Mutating an antibody Fv against the signal recognition particle

The target is the signal recognition particle from Pseudomonadota, possibly a single domain of it, and its residues carry no prefix: MKLRYFGCCVLTLVVTEARAAASYEVVSNVGSVLAAEEFCGLNYDQPAIAAYIEKNVPADDMTFASSLNMQVIGVKAFQKEMSASQKTAHCTQIARVAKSYGFTK

The starting Fv, with heavy (H:) and light (L:) chains each numbered sequentially: VH: QVQLVQSGPEVKKPGASVKVSCKASGYTFTSLIISWVRQAPGQGLEWLGWIAAGDGQTNYAQKFQGRVTMTTDTSTSTASMELRSLRSDDTAVYYCARDKLIQPERNEPLYVPTLDPWGQGTLVTVSS VL: DIQMTQSPVSLSASVGDRVTITCRASQSIEKALNWYQQKPGRAPKLLIYYASNLHTGGPSRFSGRGSETEFSLTISSLQPEDFATYYCQQNYKLPVTFGQGTKLEIK

Structure prediction before any mutation:
Amino acid sequence: MKLRYFGCCVLTLVVTEARAAASYEVVSNVGSVLAAEEFCGLNYDQPAIAAYIEKNVPADDMTFASSLNMQVIGVKAFQKEMSASQKTAHCTQIARVAKSYGFTK
Amino acid sequence: QVQLVQSGPEVKKPGASVKVSCKASGYTFTSLIISWVRQAPGQGLEWLGWIAAGDGQTNYAQKFQGRVTMTTDTSTSTASMELRSLRSDDTAVYYCARDKLIQPERNEPLYVPTLDPWGQGTLVTVSS
Amino acid sequence: DIQMTQSPVSLSASVGDRVTITCRASQSIEKALNWYQQKPGRAPKLLIYYASNLHTGGPSRFSGRGSETEFSLTISSLQPEDFATYYCQQNYKLPVTFGQGTKLEIK
């Protein structure tokens, strides 16, 4: 569509484009990593977590907090069921992802 | 392994409340997350919210906020959903379902939610 | 809320046919989409999760594809027991929403 924007027309298309929400991978992985900090014996850098969220979650994402909380609760419940071997595999993966996100030194 | 068995059908008048129960077995109850989903006759599926049985945390769909209350009773391994101020368009089959995380084959993302298994459903009819 | 739109609304096909059902999201949901099968008088059952992962024990004739806004469920060789209504469901953000369903009838 060609807009006649002498003044303002272009902004309507830009504003109505695509979603303003964090990617699903971000919600799932951040929620999982946060839920597992104590369970896996990790110790995260809180400023690094905040910086990652500020960079990767749109400021106007009205749903991020609730989606993250759902993920955290789900992972904590899942952790209660793990065998020793499942815990080892899980915590190995959590540590790898936390490091790649810069949450651990 | 997890089995969800729901309470029987209900007939209610407009303005009343209904409470549907969902008894879980075959799993540690306090490790369950239960979603409630309804299906009006000839219609699709509508999510009402979830409850975590471990600590009682809830998240309600905004459409039902103020009208729905979800609770659990650990001693009976039962989740319940109460819907208040019933209207005729609340006539539906109400399902409980386990909100379960599964690891996708590629581990990206790490865990994703599903609804599995489902209870058998409870018909709630709201009529004058 | 994210609107999920399925097509076709209903479909008739013969045993052995290849059938494809589509689901469109009103915004990108990446791959956060599940498929459920519901037979008359029964609860839905999980069939596909995260767009393309067949649930454990599901028949291999079912496959899912897609990402972002366009998804499909394919049955490679339709069987009589596949007569059901199929729902897509997004888990990208709350509230969880479902497509309106596709009713599959066997000729």

Every structure and binding outcome here is a computational prediction, and none comes from an experiment.

1. Problem: In CDR-L3, L:N91 grazes target Y24, while L:Y92 rests against it and hydrogen-bonds to R19. What does L:N91S/L:Y92Q do? Solution: Predicted binding is essentially unchanged, and the starting design remains the parent, the best so far. The serine still grazes Y24, and the glutamine keeps the packing but loses the bond to R19, which suggests that this bond contributes little.

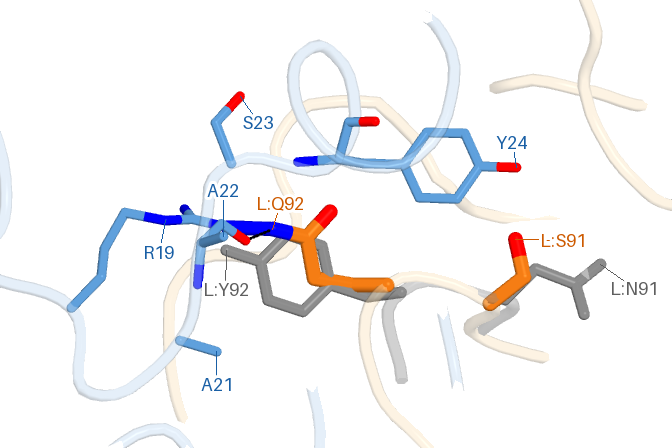
L:N91S/L:Y92Q near target R19, S23 and Y24, with old side chains in gray, new ones in orange and target residues in blue. Only one of the repeated predictions is pictured each time, with dashes for its possible hydrogen bonds; the discussion ignores those that don't recur across predictions.

2. Problem: H:T30 in CDR-H1 brushes K80, and H:P104 in CDR-H3 has no lasting contact. L:E30 in CDR-L1 lies against S23 and Y24 and hydrogen-bonds to the Y24 backbone. How does H:T30D/H:P104V/L:E30D fare? Solution: It is predicted to bind more weakly and is dropped. Neither new heavy-chain residue holds the target, L:D30 only skims Y24, and H:P109 leaves Y24 and S28 for a backbone bond to S32. Removing a proline may loosen CDR-H3, but the three mutations cannot be separated.

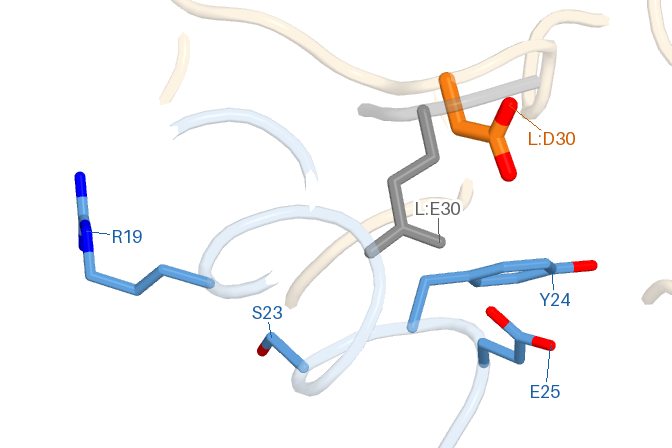
L:E30D beside target R19, S23, Y24 and E25.

3. Problem: H:L110 in CDR-H3 nestles among N29, S32, Q93 and V97, and its backbone hydrogen-bonds to N29. What follows from H:L110V? Solution: Predicted affinity is lower, so the parent stays. The variant cannot be placed reliably on the target, leaving its contacts unknown. Valine is shorter and branches next to the backbone, so it may lack the reach this site needs.

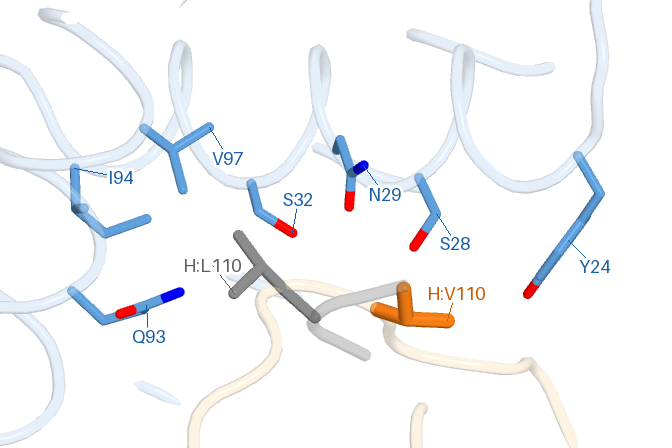
H:L110V among target residues including N29, S32, Q93 and V97.

4. Problem: H:A52 in CDR-H2 makes only glancing contact with I73. What is the effect of the larger side chain in H:A52L? Solution: Predicted binding is about the same, and the mutation is not kept. The leucine meets N69, M70 and I73, but the pose shifts, taking H:W50 and H:Q57 off I73 and H:L101 off V75. The new contacts seem merely to replace old ones.

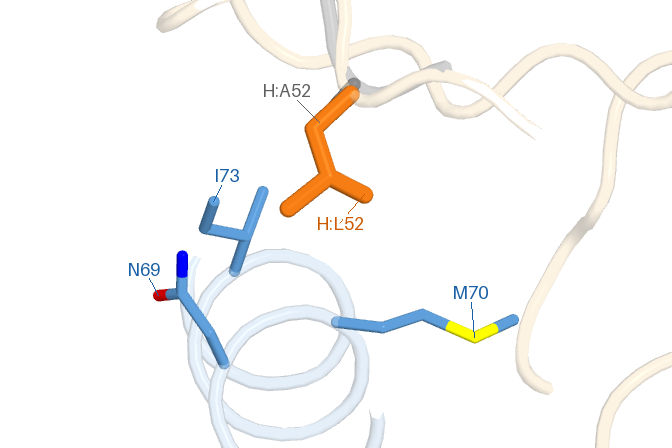
H:A52L near target N69, M70 and I73, with the old binder laid onto the new pose.

5. Problem: H:V112 in CDR-H3 touches Y24, L:E30 holds S23 and the Y24 backbone, and L:L94 in CDR-L3 lies on M70. What happens with H:V112M/L:E30L/L:L94Y? Solution: This variant is expected to be a weaker binder and is set aside. No trustworthy pose emerges, so any explanation is tentative. A leucine side chain cannot make the glutamate's hydrogen bond, and either of the other, larger residues might crowd the interface.

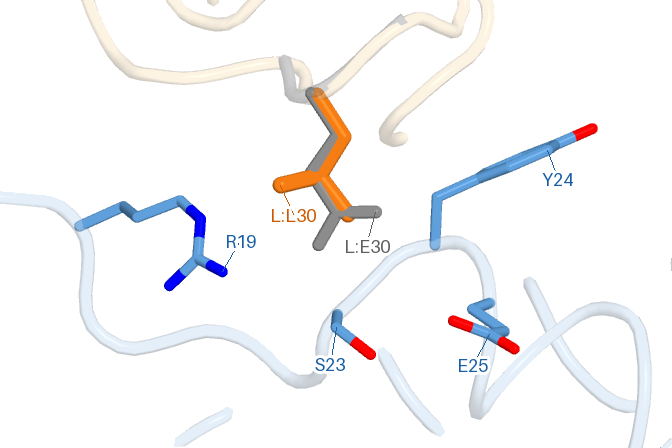
L:E30L near target S23 and Y24, with the variant laid onto the earlier design's pose.

6. Problem: H:Q57 in CDR-H2 bonds to N69 and touches I73. In CDR-H3, H:N107 has no stable partner, and H:L110 occupies its site by N29 and V97. Does H:Q57E/H:N107M/H:L110F alter binding? Solution: Predicted affinity hardly moves, and the parent is retained. H:E57 keeps the N69 bond without touching I73, and H:M107 finds no partner. H:F110 lies instead against Y24, E25 and S28, while H:E108 takes over the bond to H90 from H:Y111. The loop appears to accommodate a large hydrophobic residue by rearranging.

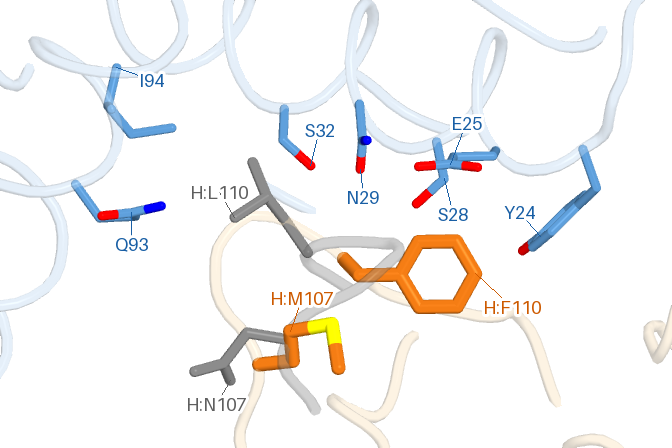
H:N107M/H:L110F with target residues including Y24, E25, S28 and Q93.

7. Problem: H:D99 in CDR-H3 only just reaches M70. What comes of H:D99W? Solution: The variant is predicted to bind more tightly and becomes the parent. The tryptophan settles against M70 and G74. Glycine has no side chain and leaves a flat patch on the target helix, so a broad ring probably suits this nonpolar surface better than a carboxylate does.

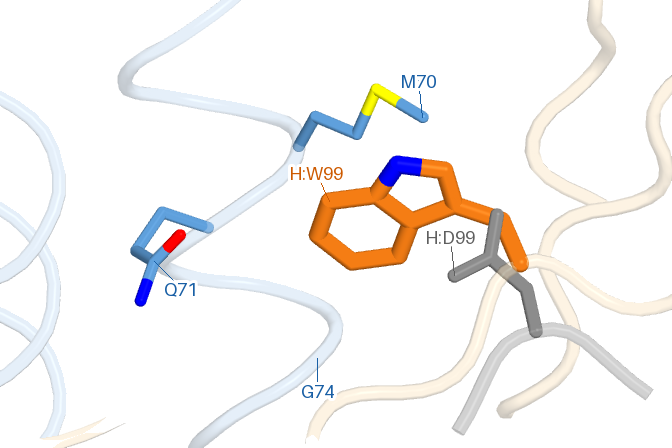
H:D99W beside target M70, Q71 and G74.

8. Problem: In this parent, L:L94 of CDR-L3 lightly brushes T63, S66 and S67. How does L:L94E compare? Solution: Predicted binding is improved, and the mutation is carried forward. The glutamate only skims S66, so the contacts do not explain the gain. A charged side chain may simply be more comfortable than leucine at this polar edge.

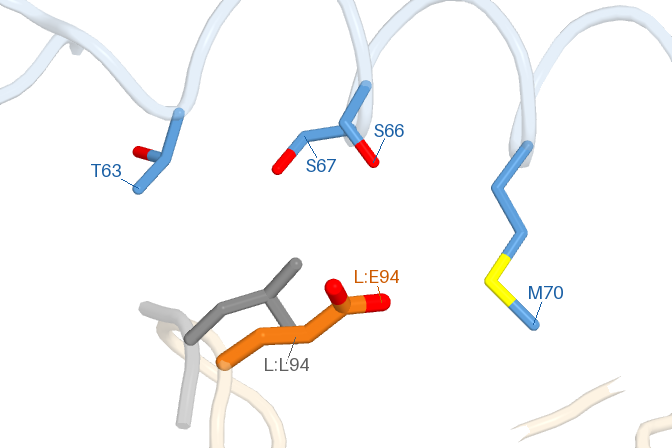
L:L94E near target T63, S66, S67 and M70.

9. Problem: H:E108 in CDR-H3 has no persistent contact with the target. What does H:E108G do? Solution: Predicted affinity is much lower, and the glutamate stays. The glycine makes no contact either, but H:P109 comes away from Y24 and S28, and H:L110 loses its backbone bond to N29. New CDR-H1 bonds to K80 and E81 do not compensate. Glycine's flexibility probably unsettles the loop, so a residue can matter without touching the target.

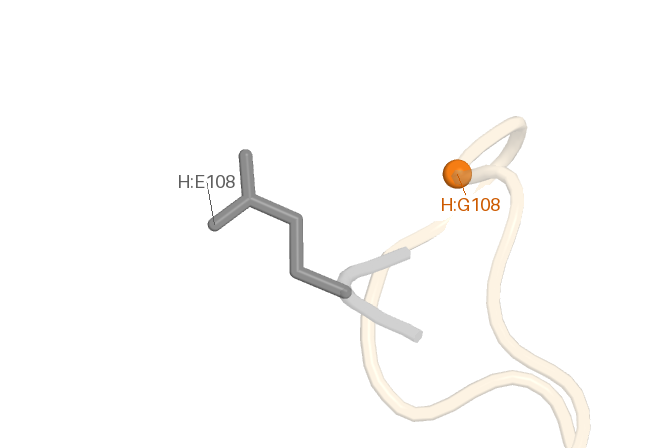
H:E108G with the old binder laid onto the new pose and no target residue near enough to draw.

10. Problem: H:Y111 in CDR-H3 lies against S32, F78 and H90, with a hydrogen bond to H90 and backbone bonds to S28 and Q71. H:V112 and L:Y92 both touch Y24, and L:Y92 also bonds to R19. What results from H:Y111F/H:V112T/L:Y92F? Solution: The combination is predicted to impair binding and is not adopted. H:F111 keeps its packing and adds V75, but its hydrogen bonds now go to Y24 and S28. H:T112 bonds to Y24, and L:F92 gives up R19 while touching S23 and Y24. Placing a polar threonine against the Y24 ring may be costly, though this trial cannot assign the loss.

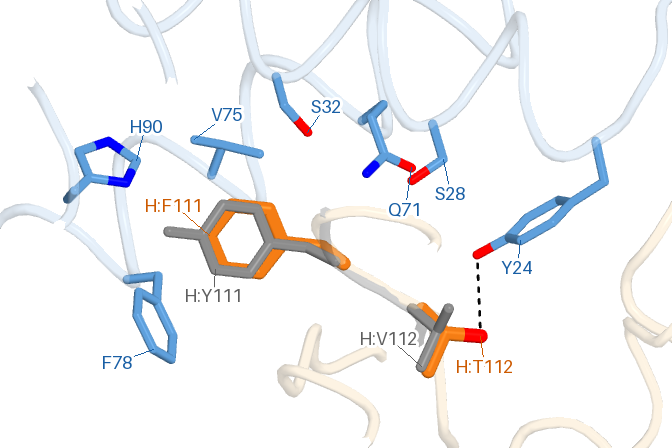
H:Y111F/H:V112T among target residues including Y24, S28, F78 and H90.

11. Problem: H:Y111 sits by S32, F78 and H90, and L:S28 in CDR-L1 hydrogen-bonds to R19. What about H:Y111N/L:S28R? Solution: The pair is predicted to bind more weakly, so the parent stands. H:N111 bonds to target S28 and S32 but loses the ring's packing, and L:R28 has no lasting contact. Both the vacated aromatic site and a positive charge near R19 are plausible causes.

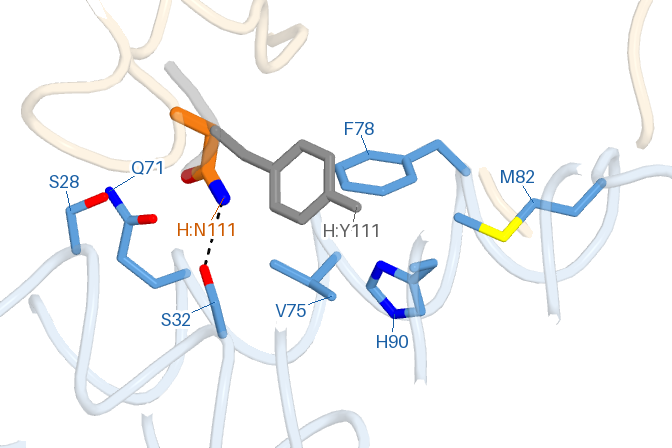
H:Y111N with target S28, S32, F78 and H90 among its neighbors.

12. Problem: The hydroxyl of H:Y111 can bond to H90, while its ring lies by F78. What does H:Y111F do alone? Solution: Predicted binding is effectively unchanged, and the parent keeps its tyrosine. The phenylalanine loses the bonds to H90 and Q71, retains the packing and adds V75. The ring thus seems to matter more than the hydroxyl, and the loss in trial 10 probably involves H:V112T or L:Y92F.

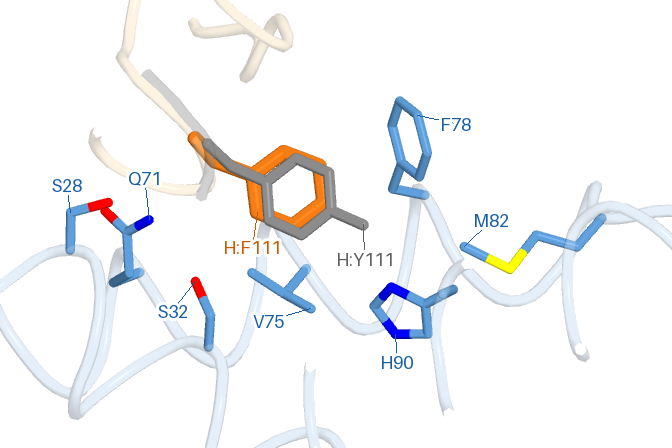
H:Y111F near target S32, V75, F78 and H90.

13. Problem: H:L110 still contacts N29, S32, Q93 and V97, with its backbone bonded to N29. How does H:L110H fare? Solution: It is expected to be a far weaker binder and is discarded. The histidine merely grazes Y24, E25, S28 and N29, while H:P109 leaves Y24 and S28 and H:W99 leaves G74. Taken with valine and phenylalanine, this suggests that the position needs both reach and nonpolar character.

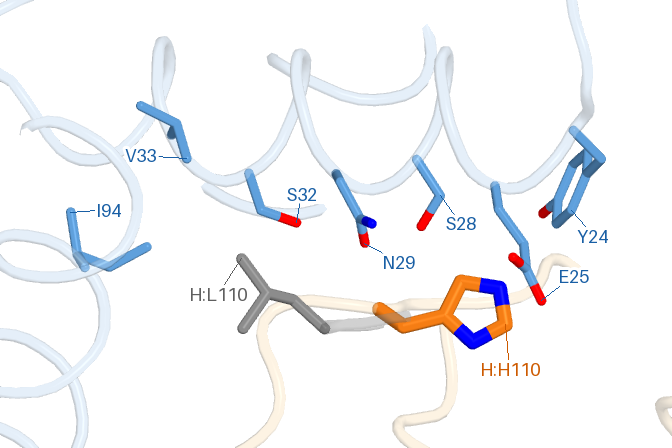
H:L110H near target Y24, E25, S28, N29 and S32.

14. Problem: H:L101 in CDR-H3 rests on Q71, G74 and V75. In CDR-L3, L:N91 grazes Y24 and L:V96 has no regular contact. What is the outcome of H:L101M/L:N91V/L:V96W? Solution: Predicted affinity is higher, and all three enter the parent. H:M101 keeps G74 and V75, L:V91 still grazes Y24, and L:W96 reaches M70. Elsewhere, H:S31 gains K80, H:I33 gains A77, and H:R98 forms a salt bridge with E81. Another ring against M70 is a plausible benefit, but no mutation is tested alone.

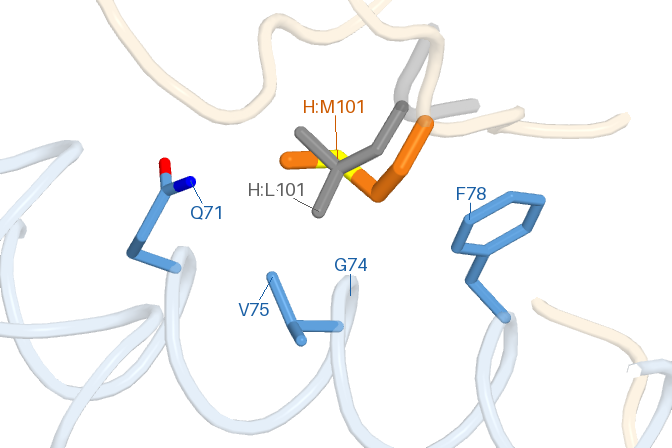
H:L101M beside target Q71, G74, V75 and F78.

15. Problem: H:Y111 now lies on V75, F78 and H90, with bonds to S28, Q71 and H90. L:E30 still holds S23 and the Y24 backbone. What does H:Y111F/L:E30D do here? Solution: The pair is predicted to improve binding and becomes the parent. H:F111 contacts S32, V75 and F78, with backbone bonds to Y24 and S28. L:D30 preserves the glutamate's contacts, perhaps with less flexibility to lose. H:Y111F was neutral on an earlier parent, and L:E30D belonged to the weaker variant of trial 2, so context appears to matter and neither earns sole credit.

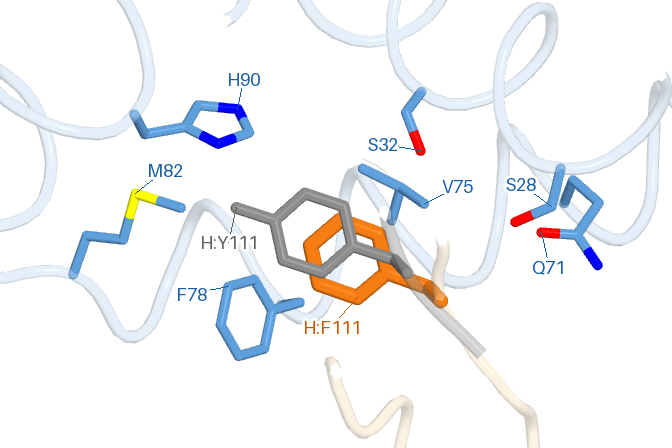
H:Y111F with target S28, S32, V75 and F78 among the residues drawn.

16. Problem: L:D30 lies against S23 and Y24 and hydrogen-bonds to the Y24 backbone. What follows from L:D30A? Solution: Predicted binding is sharply reduced, and the aspartate is retained. Alanine loses the bond and scarcely reaches Y24. CDR-H3 also changes partners, losing the backbone bonds from H:N107 to Q93 and from H:P109 to S32. Y24 begins a helix, where exposed backbone NH groups welcome a carboxylate, so the acid probably acts as an anchor.

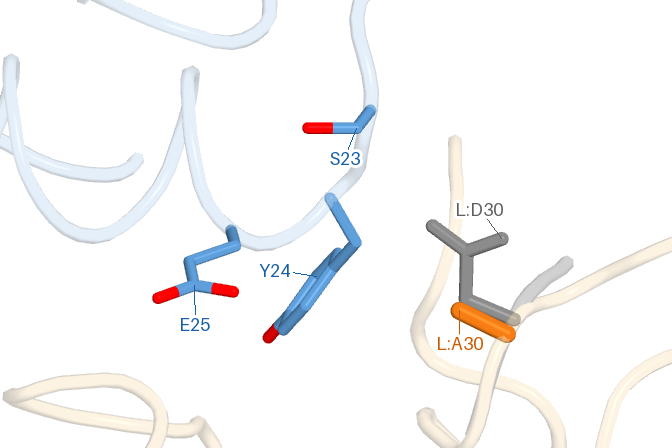
L:D30A beside target S23, Y24 and E25.

17. Problem: H:S31 in CDR-H1 rests against K80, which H:G54 in CDR-H2 lightly touches. What is the effect of H:S31T/H:G54R? Solution: The variant is predicted to bind much more weakly and is not kept. H:T31 maintains the contact, while H:R54 brings its positive charge up against K80. The backbone bonds from H:N107 to Q93 and from H:P109 to S32 disappear. Charge repulsion is a likely cause, although the threonine or the loss of glycine may contribute.

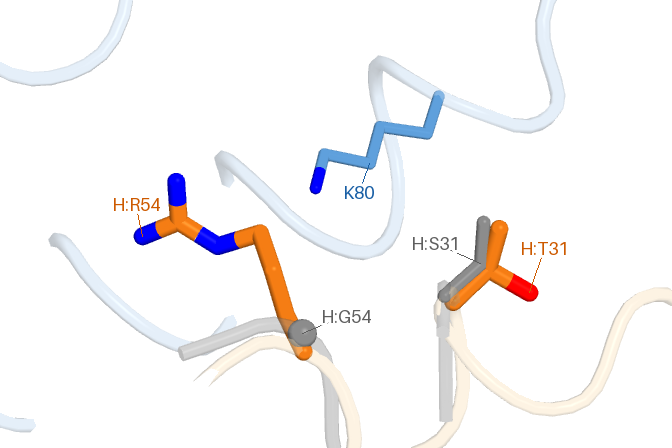
H:S31T/H:G54R next to target K80.

The best design overall comes from trial 15 and carries H:D99W/H:L101M/H:Y111F/L:E30D/L:N91V/L:L94E/L:V96W. It is predicted to bind far more tightly than the starting Fv, with a confidently modelled interface.

Its sequence is: VH: QVQLVQSGPEVKKPGASVKVSCKASGYTFTSLIISWVRQAPGQGLEWLGWIAAGDGQTNYAQKFQGRVTMTTDTSTSTASMELRSLRSDDTAVYYCARWKMIQPERNEPLFVPTLDPWGQGTLVTVSS VL: DIQMTQSPVSLSASVGDRVTITCRASQSIDKALNWYQQKPGRAPKLLIYYASNLHTGGPSRFSGRGSETEFSLTISSLQPEDFATYYCQQVYKEPWTFGQGTKLEIK

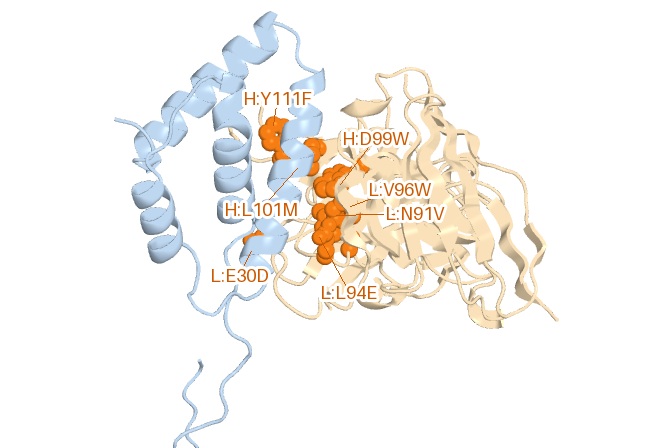
The whole final complex, with the target in pale blue, the binder in pale orange and side chains that differ from the start as orange spheres.

What does this target want from a binder? The predictions favor broad nonpolar side chains along the helix bearing M70, I73 and G74, above all H:W99, accompanied by H:I33, H:W50, H:M101 and L:W96. They favor a sizeable hydrophobic residue at H:110 and an aromatic ring at H:111 against V75 and F78, with the CDR-H3 backbone bonding to Y24, S28, N29, S32 and Q93. Around Y24, they favor an acid at L:30 to bond to the backbone, with L:Y50 and L:Y92 alongside. H:R98 pairs with E81, and glutamate is preferred to leucine at L:94.

The predictions disfavor glycine at H:108, valine or histidine at H:110, and loss of the acid at L:30. Less certainly, since these changes came with others, they argue against removing the ring at H:111 or placing positive charges near K80 or R19.